Ranking variants of a minibinder against a DUF3539 family protein

The target was a DUF3539 family protein from Cyanobacteriota, possibly a single domain of it.

Target sequence: MNHQSNETYLNHPTFGLLYRICLIENDRELFTTLYAQRLFFIVVITSGNLTFEPISRSDARLLVENRLRKLRQSNVSHEYQKLNQVYQQTFQ

Starting binder, a helical design of 67 residues: SNIVETYRKIFNITLSDPDINLDEKIDYLKLVLGMLYAINVPPYLEEAKEQLIKDTIKAIAEVKARQ

Structure prediction before any mutation:
Amino acid sequence: MNHQSNETYLNHPTFGLLYRICLIENDRELFTTLYAQRLFFIVVITSGNLTFEPISRSDARLLVENRLRKLRQSNVSHEYQKLNQVYQQTFQ
Amino acid sequence: SNIVETYRKIFNITLSDPDINLDEKIDYLKLVLGMLYAINVPPYLEEAKEQLIKDTIKAIAEVKARQ
């Protein structure tokens, strides 16, 4: 398994502080605007590069639901429970 | 994907998302506009940048009219 160092928070040059929701795949992670949680970004962190790909709220929800499914199938109980709490708070 | 296309996507998401209220739409569109004025782009993106600026200004006015 190939993991990069994870940051809980990142600064977006336009929208300020983003909060990490979860890993999507490989080097792609989902972030949202910290306080209002209105905008969602897929963040790719590679050697020397950081990109913010904006996605819709509905697409973000589907990505998190897919990640929750994978965590349940892989029996990763602690990570599942943490992400499920974030999911409920973010998407209701 | 280039910087102007990225901010065009943010513009489209902001306008189309029913969970973003009118005040928030105006705030986010103003942030997009500010960023567009602040960045320098290669010559081949100048027309796209100028068009997004115009569209963003128009959208702010249209959202304000809906309030």

The site on the target combined a nonpolar patch (Phe15, Leu39, Phe41, Pro54 and Ile55) with polar and charged residues (Thr14, Arg38, Glu53, Ser56 and Arg57). The binder met it with its first two helices and the loop between them. All structures and changes in binding were computed, not measured. Each candidate was made from the working design, the best so far, and compared with it.

1. I20K replaced a loop isoleucine that rested against the target's Arg38. In predicted binding, the advantage went to the working design. Lys20 only grazed the target's Arg57, and the binder shifted, losing its hydrogen bond to the target's Thr14. A nonpolar contact had probably been traded for a charge with no useful partner.

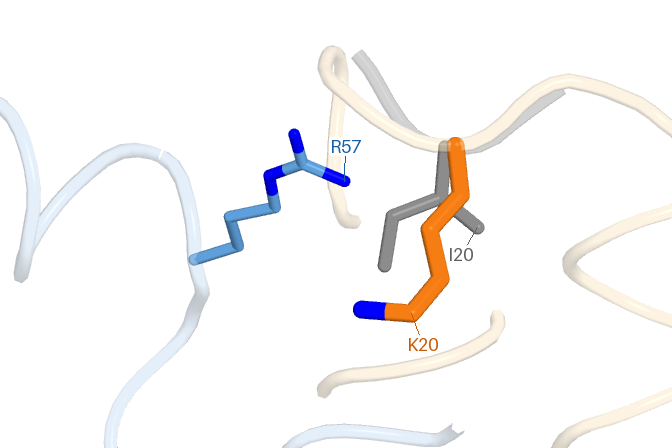
I20K near target Arg57, with the old binder laid onto the new pose; close-ups show old side chains in gray, new ones in orange and target residues in blue. Here and below, any dashes link polar atoms that lie close in one sampled model; the discussion ignores those that don't recur across predictions.

2. Y7T and I13E changed the first helix, where Tyr7 hydrogen-bonded to the target's Thr14 and Ile13 lay across its Pro54, Ile55 and Ser56. The pair sharply reduced predicted binding, and the binder could not be placed reliably. A carboxylate may have suited the surface around Pro54 poorly, although neither mutation was tested alone.

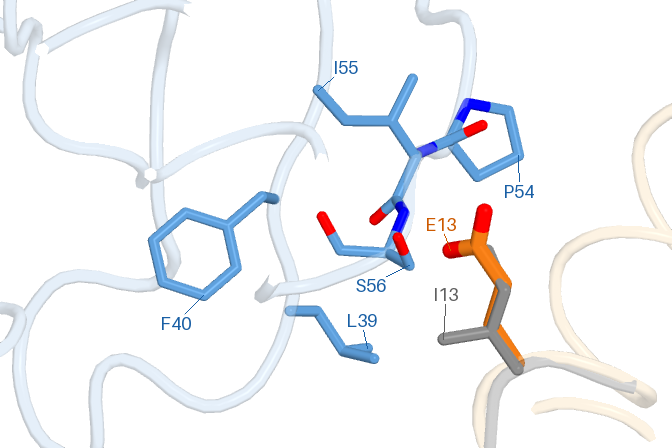
I13E laid onto the earlier pose, beside target Pro54, Ile55 and Ser56.

3. Consider D19K, which reversed the charge of a loop aspartate salt-bridged to the target's Arg57. Predicted affinity was greatly raised, and the mutation was kept. Lys19 still lay against Arg57 and made a backbone hydrogen bond to the target's Arg38, while the binder's Asp17 took over the salt bridge. The loop seems to have gained a bond without giving up its charge pairing.

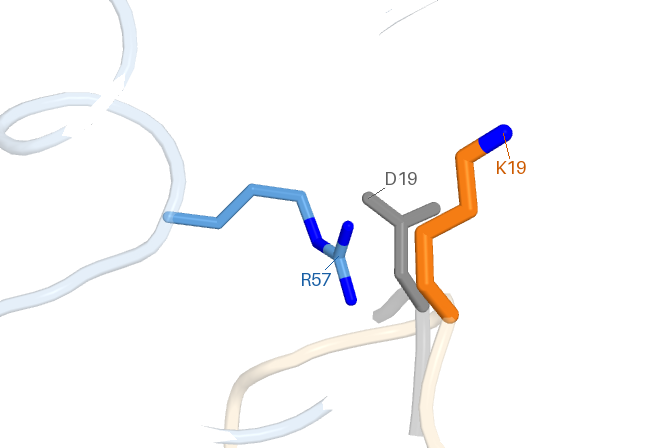
D19K beside target Arg57.

4. I20L moved the branch point of the side chain touching the target's Arg38. This candidate was predicted to engage the target far less strongly than the working design did. Leu20 made only glancing contact with the target's Arg38 and Arg57, suggesting that shape mattered in this arrangement of the loop.

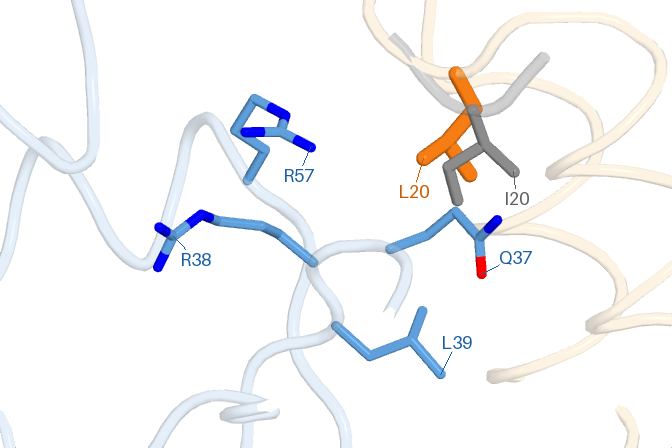
I20L among target Gln37, Arg38, Leu39 and Arg57.

5. Y7L removed the ring and hydroxyl that met the target's Thr14. Against the working design, the prediction was a tie, and tyrosine stayed. The binder shifted, bringing its Ile3, Thr6 and Leu7 onto the target's Phe15 but losing the Asp17 salt bridge. Gains along the helix may have balanced losses in the loop.

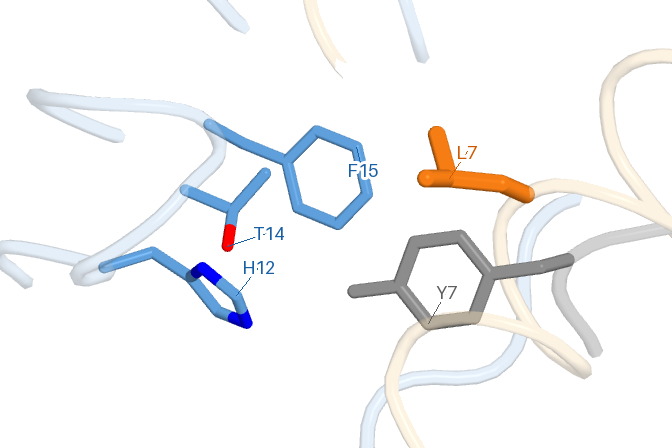
Y7L near target His12, Thr14 and Phe15.

6. E24N and L31I altered the second helix, where Glu24 formed a salt bridge with the target's Arg38 and Leu31 touched its Phe15. Together they greatly reduced modelled binding. Ile31 still reached Phe15, but Asn24 met the target's Gln37, and binder residues 20, 24 and 28 all lost their packing against Arg38. That retreat was a plausible cause.

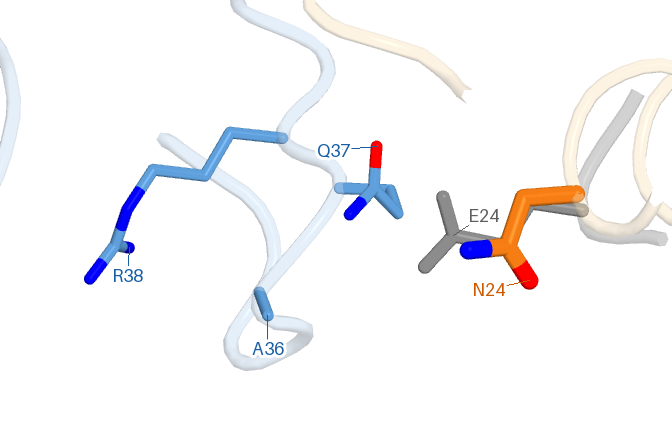
E24N beside target Ala36, Gln37 and Arg38.

7. I10V, I13L and L31M varied three nonpolar residues. Ile10 touched the target's Phe15, Phe41 and Pro54, Ile13 spanned its Pro54 to Ser56, and Leu31 met its Phe15. Computed affinity was much lower. Leu13 and Met31 kept the same partners, while the shorter Val10 no longer reached Phe41. The combined fit was probably poorer, but no single mutation could be blamed.

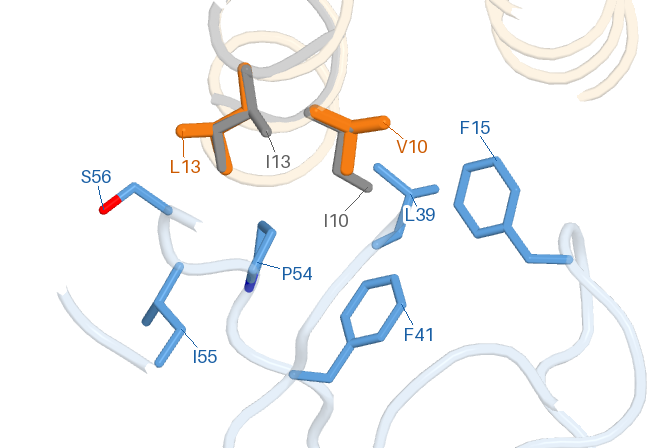
I13L and I10V against target Phe15, Phe41, Pro54, Ile55 and Ser56.

8. K19D and Y28I replaced the lysine contacting the target's Arg38 and Arg57 and the tyrosine lying on its Arg38 and Leu39. The candidate was expected to bind less strongly than the working design. In a shifted pose, Asp19 paired with the target's Arg61 and Ile28 met its Gln37. These contacts apparently did not repay the loss of the Asp17 salt bridge and the packing on Arg38.

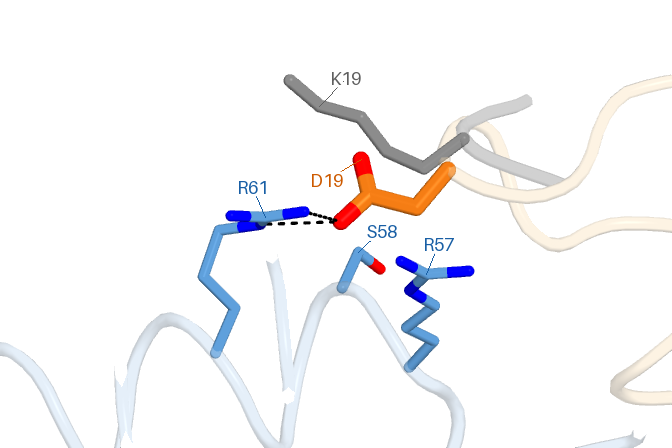
K19D near target Arg57, Ser58 and Arg61, with the old binder laid onto the new pose.

9. I13T and L31F put a small polar residue where isoleucine covered the target's Pro54 to Ser56, and a ring where leucine touched its Phe15. The predicted advantage lay heavily with the working design. The binder adopted a different pose, with Phe31 on the target's Phe15, Leu39 and Phe41, and Thr13 on Pro54 alone. Extra contact at one position may have come at the expense of the overall fit.

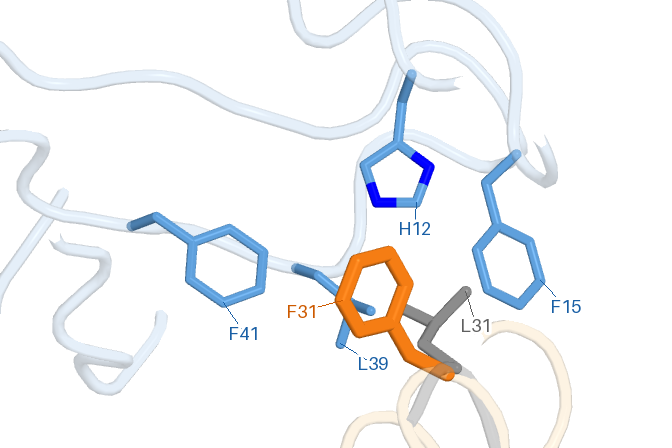
L31F among target His12, Phe15, Leu39 and Phe41, with the old binder laid onto the new pose.

10. K19D and Y28V again replaced the lysine beside the target's Arg38 and Arg57 and the tyrosine on its Arg38 and Leu39. This pair boosted predicted binding and was carried forward. The binder shifted, giving up packing on Arg38; Asp19 formed salt bridges with both Arg57 and Arg61 of the target, and Val28 touched its Gln37. Candidate 8 differed only in having isoleucine at position 28, so the smaller valine probably let the binder settle more favorably.

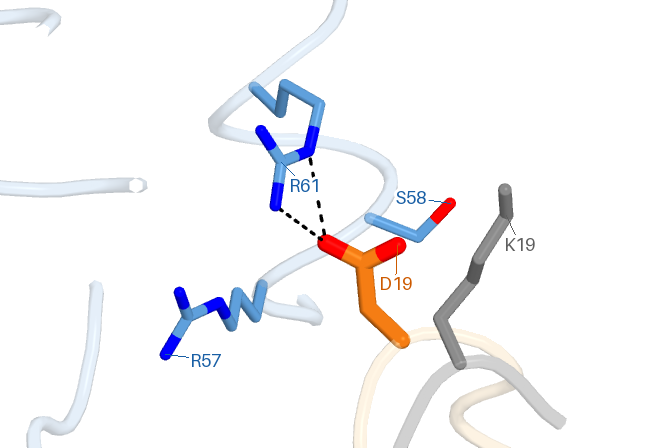
K19D beside target Arg57, Ser58 and Arg61, with the old binder laid onto the new pose.

11. Consider D17T, D27N and V28R. Asp17 now hydrogen-bonded to the target's backbone at Arg57 and Ser58, while Asp27 and Val28 touched its Gln37. Predicted affinity fell steeply, and no dependable pose emerged. Removing two acids and adding an arginine plausibly worked against a site bearing arginines of its own, though the individual effects were unresolved.

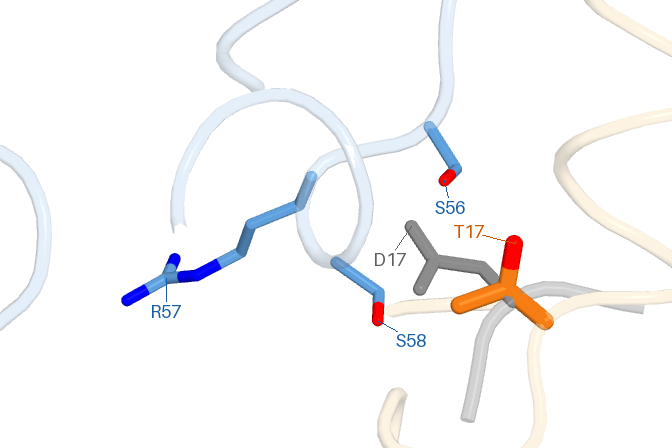
D17T laid onto the earlier pose, beside target Ser56, Arg57 and Ser58.

12. D19T removed the carboxylate paired with the target's Arg57 and Arg61. In the model, this candidate engaged the target far less strongly than the working design did. Thr19 touched only Arg57, and the binder shifted, drawing its Ile10 off the target's Leu39. The lost salt bridges may have contributed, as may the effect of a branched threonine on the loop's shape.

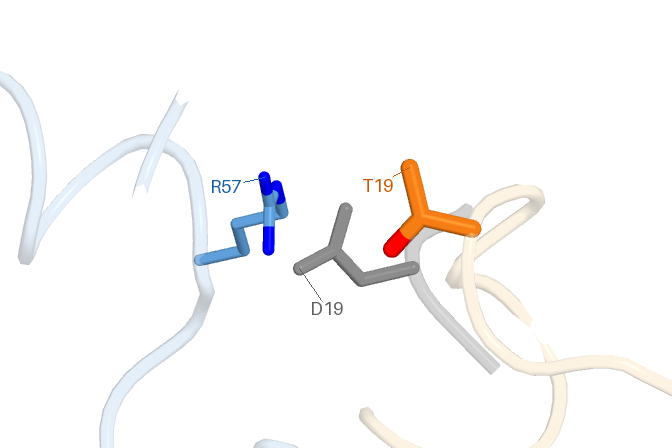
D19T near target Arg57, with the old binder laid onto the new pose.

13. D17K and D19Q replaced both loop aspartates, one bonded to the target's backbone and the other paired with its Arg57 and Arg61. Predicted binding favored the working design by a wide margin, and the candidate's placement was uncertain. A loop turned from negative to positive was probably a poor match for those arginines.

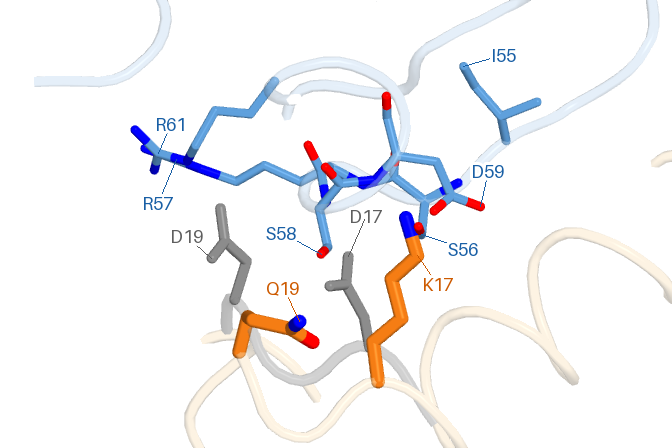
D19Q and D17K laid onto the earlier pose, near target Ser56, Arg57, Ser58 and Arg61.

14. I10V and D19Y shortened the isoleucine on the target's Phe15, Leu39, Phe41 and Pro54 and replaced the aspartate bridging its two arginines. The pair left predicted binding about unchanged and was not kept. Val10 retained Phe15 and Pro54, Tyr19 lay against the target's Arg57, and a shift brought the binder's Val28 and Leu31 onto the nonpolar patch. The Asp19 salt bridges thus appeared replaceable, perhaps because an aromatic ring can also pair well with arginine.

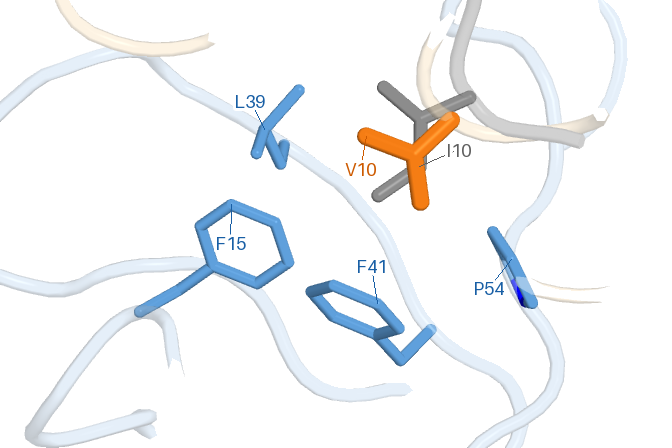
I10V among target Phe15, Leu39, Phe41 and Pro54.

15. F11V trimmed a first-helix residue that had no lasting contact with the target. Computed affinity was neither clearly raised nor lowered, and phenylalanine stayed. Val11 also lay outside the interface, which probably explained the indifference.

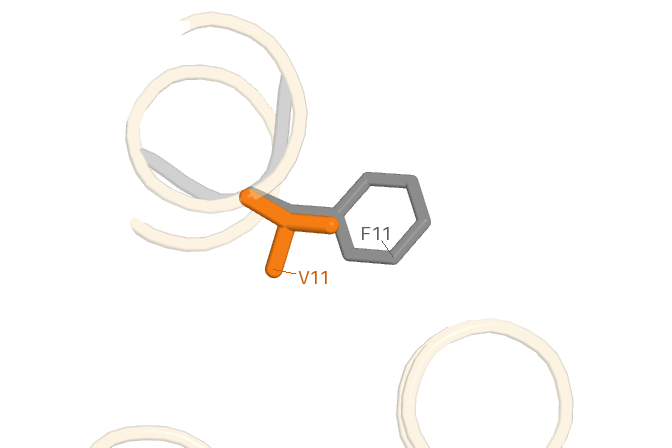
F11V, with no target residue close enough to draw.

16. Y7L, I20L and M35F came together. Tyr7 hydrogen-bonded to the target's Thr14 and touched its Phe15, Ile20 grazed its Arg57, and Met35 also met Phe15. The candidate was predicted to engage the target more strongly and became the working design. Leu7 kept the Phe15 contact, Leu20 settled against Arg57, and Phe35 covered both Thr14 and Phe15. Closer packing was a likely reason, but the credit could not be divided. I20L alone had fared badly in candidate 4, so its effect probably depended on the pose and the accompanying mutations.

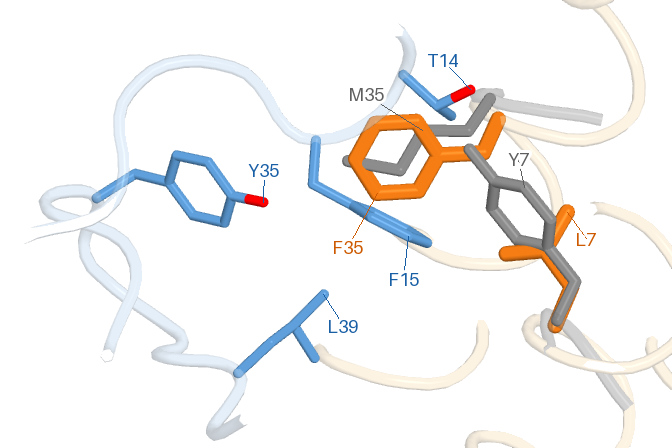
M35F and Y7L near target Thr14, Phe15, Tyr35 and Leu39.

17. N21T, V28T and R66Q changed two residues outside the interface and the valine touching the target's Gln37. The predicted result was a tie, and none was kept. Thr28 only brushed the target's Gln37 and Leu39. Threonine is close to valine in size, which may have mattered more here than polarity.

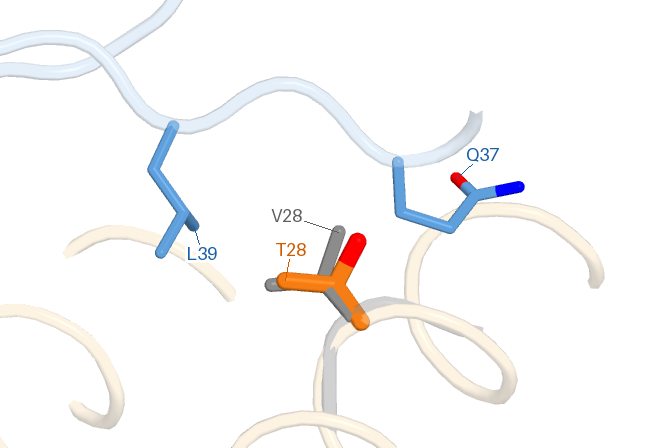
V28T beside target Gln37 and Leu39.

18. D27I made a nonpolar residue of a second-helix aspartate resting against the target's Gln37. It severely reduced predicted binding and left no reliable pose. That modest contact did not explain so large a loss; the acid may have helped through overall charge or by keeping this edge polar.

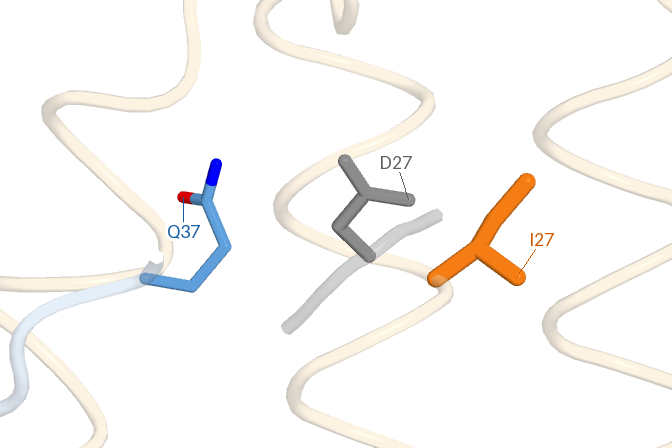
D27I laid onto the earlier pose, beside target Gln37.

19. Consider N21T, F35M and R66Q, of whose original residues only Phe35 steadily touched the target, at Thr14 and Phe15. Predicted affinity stayed about level, and the working design was retained. Met35 kept Phe15 but lost Thr14, suggesting that the ring at position 35 was not essential to the gain in candidate 16.

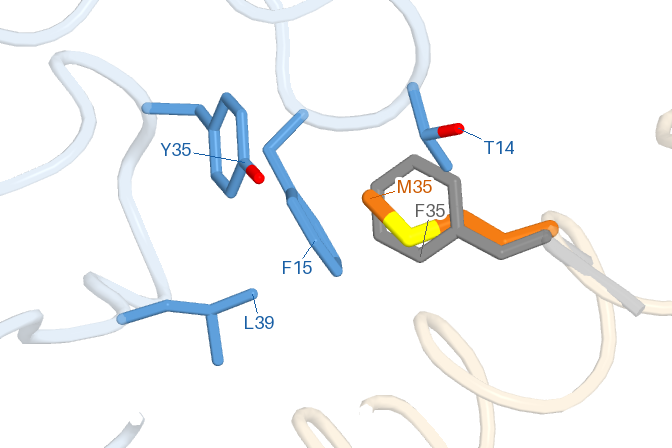
F35M near target Thr14, Phe15, Tyr35 and Leu39.

The best design was candidate 16, which was predicted to bind far better than the start and had a confidently modelled interface. It carried Y7L, I20L, Y28V and M35F, with position 19 back at its original aspartate.

Final sequence: SNIVETLRKIFNITLSDPDLNLDEKIDVLKLVLGFLYAINVPPYLEEAKEQLIKDTIKAIAEVKARQ

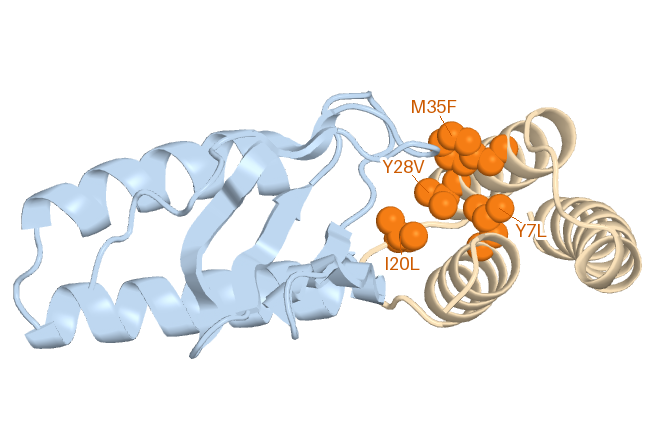
The final complex, with the target in pale blue, the binder in pale orange and side chains that differ from the start as orange spheres.

The predictions favored a binder with a nonpolar helical face. Its Ile10 sat on the target's Phe15, Leu39, Phe41 and Pro54, and its Ile13 covered Pro54 to Ser56. Binder residues Ile3, Thr6, Leu7 and Phe35 surrounded Phe15, with tyrosine tolerated at 7 and methionine at 35. The binder's Leu31 met the target's Tyr35 and Leu39, and its Lys9 paired with the target's Glu53. Every candidate that altered Ile13 or Leu31 fared much worse, although always alongside other mutations.

In the final pose, the predictions also favored an acidic binder loop, with Asp17 bonded to the target's backbone, Asp19 paired with its Arg57 and Arg61, and the binder's Leu20 and Glu24 also engaging Arg57. Opposite the target's Gln37, they preferred aspartate at 27 and a small residue such as valine or threonine at 28. The changes to avoid were threonine at 19, isoleucine at 27 or 28, and combinations that stripped acids while adding positive charge. Lysine at 19 had helped in the earlier pose, so preferences in the loop are best checked again whenever the binder shifts.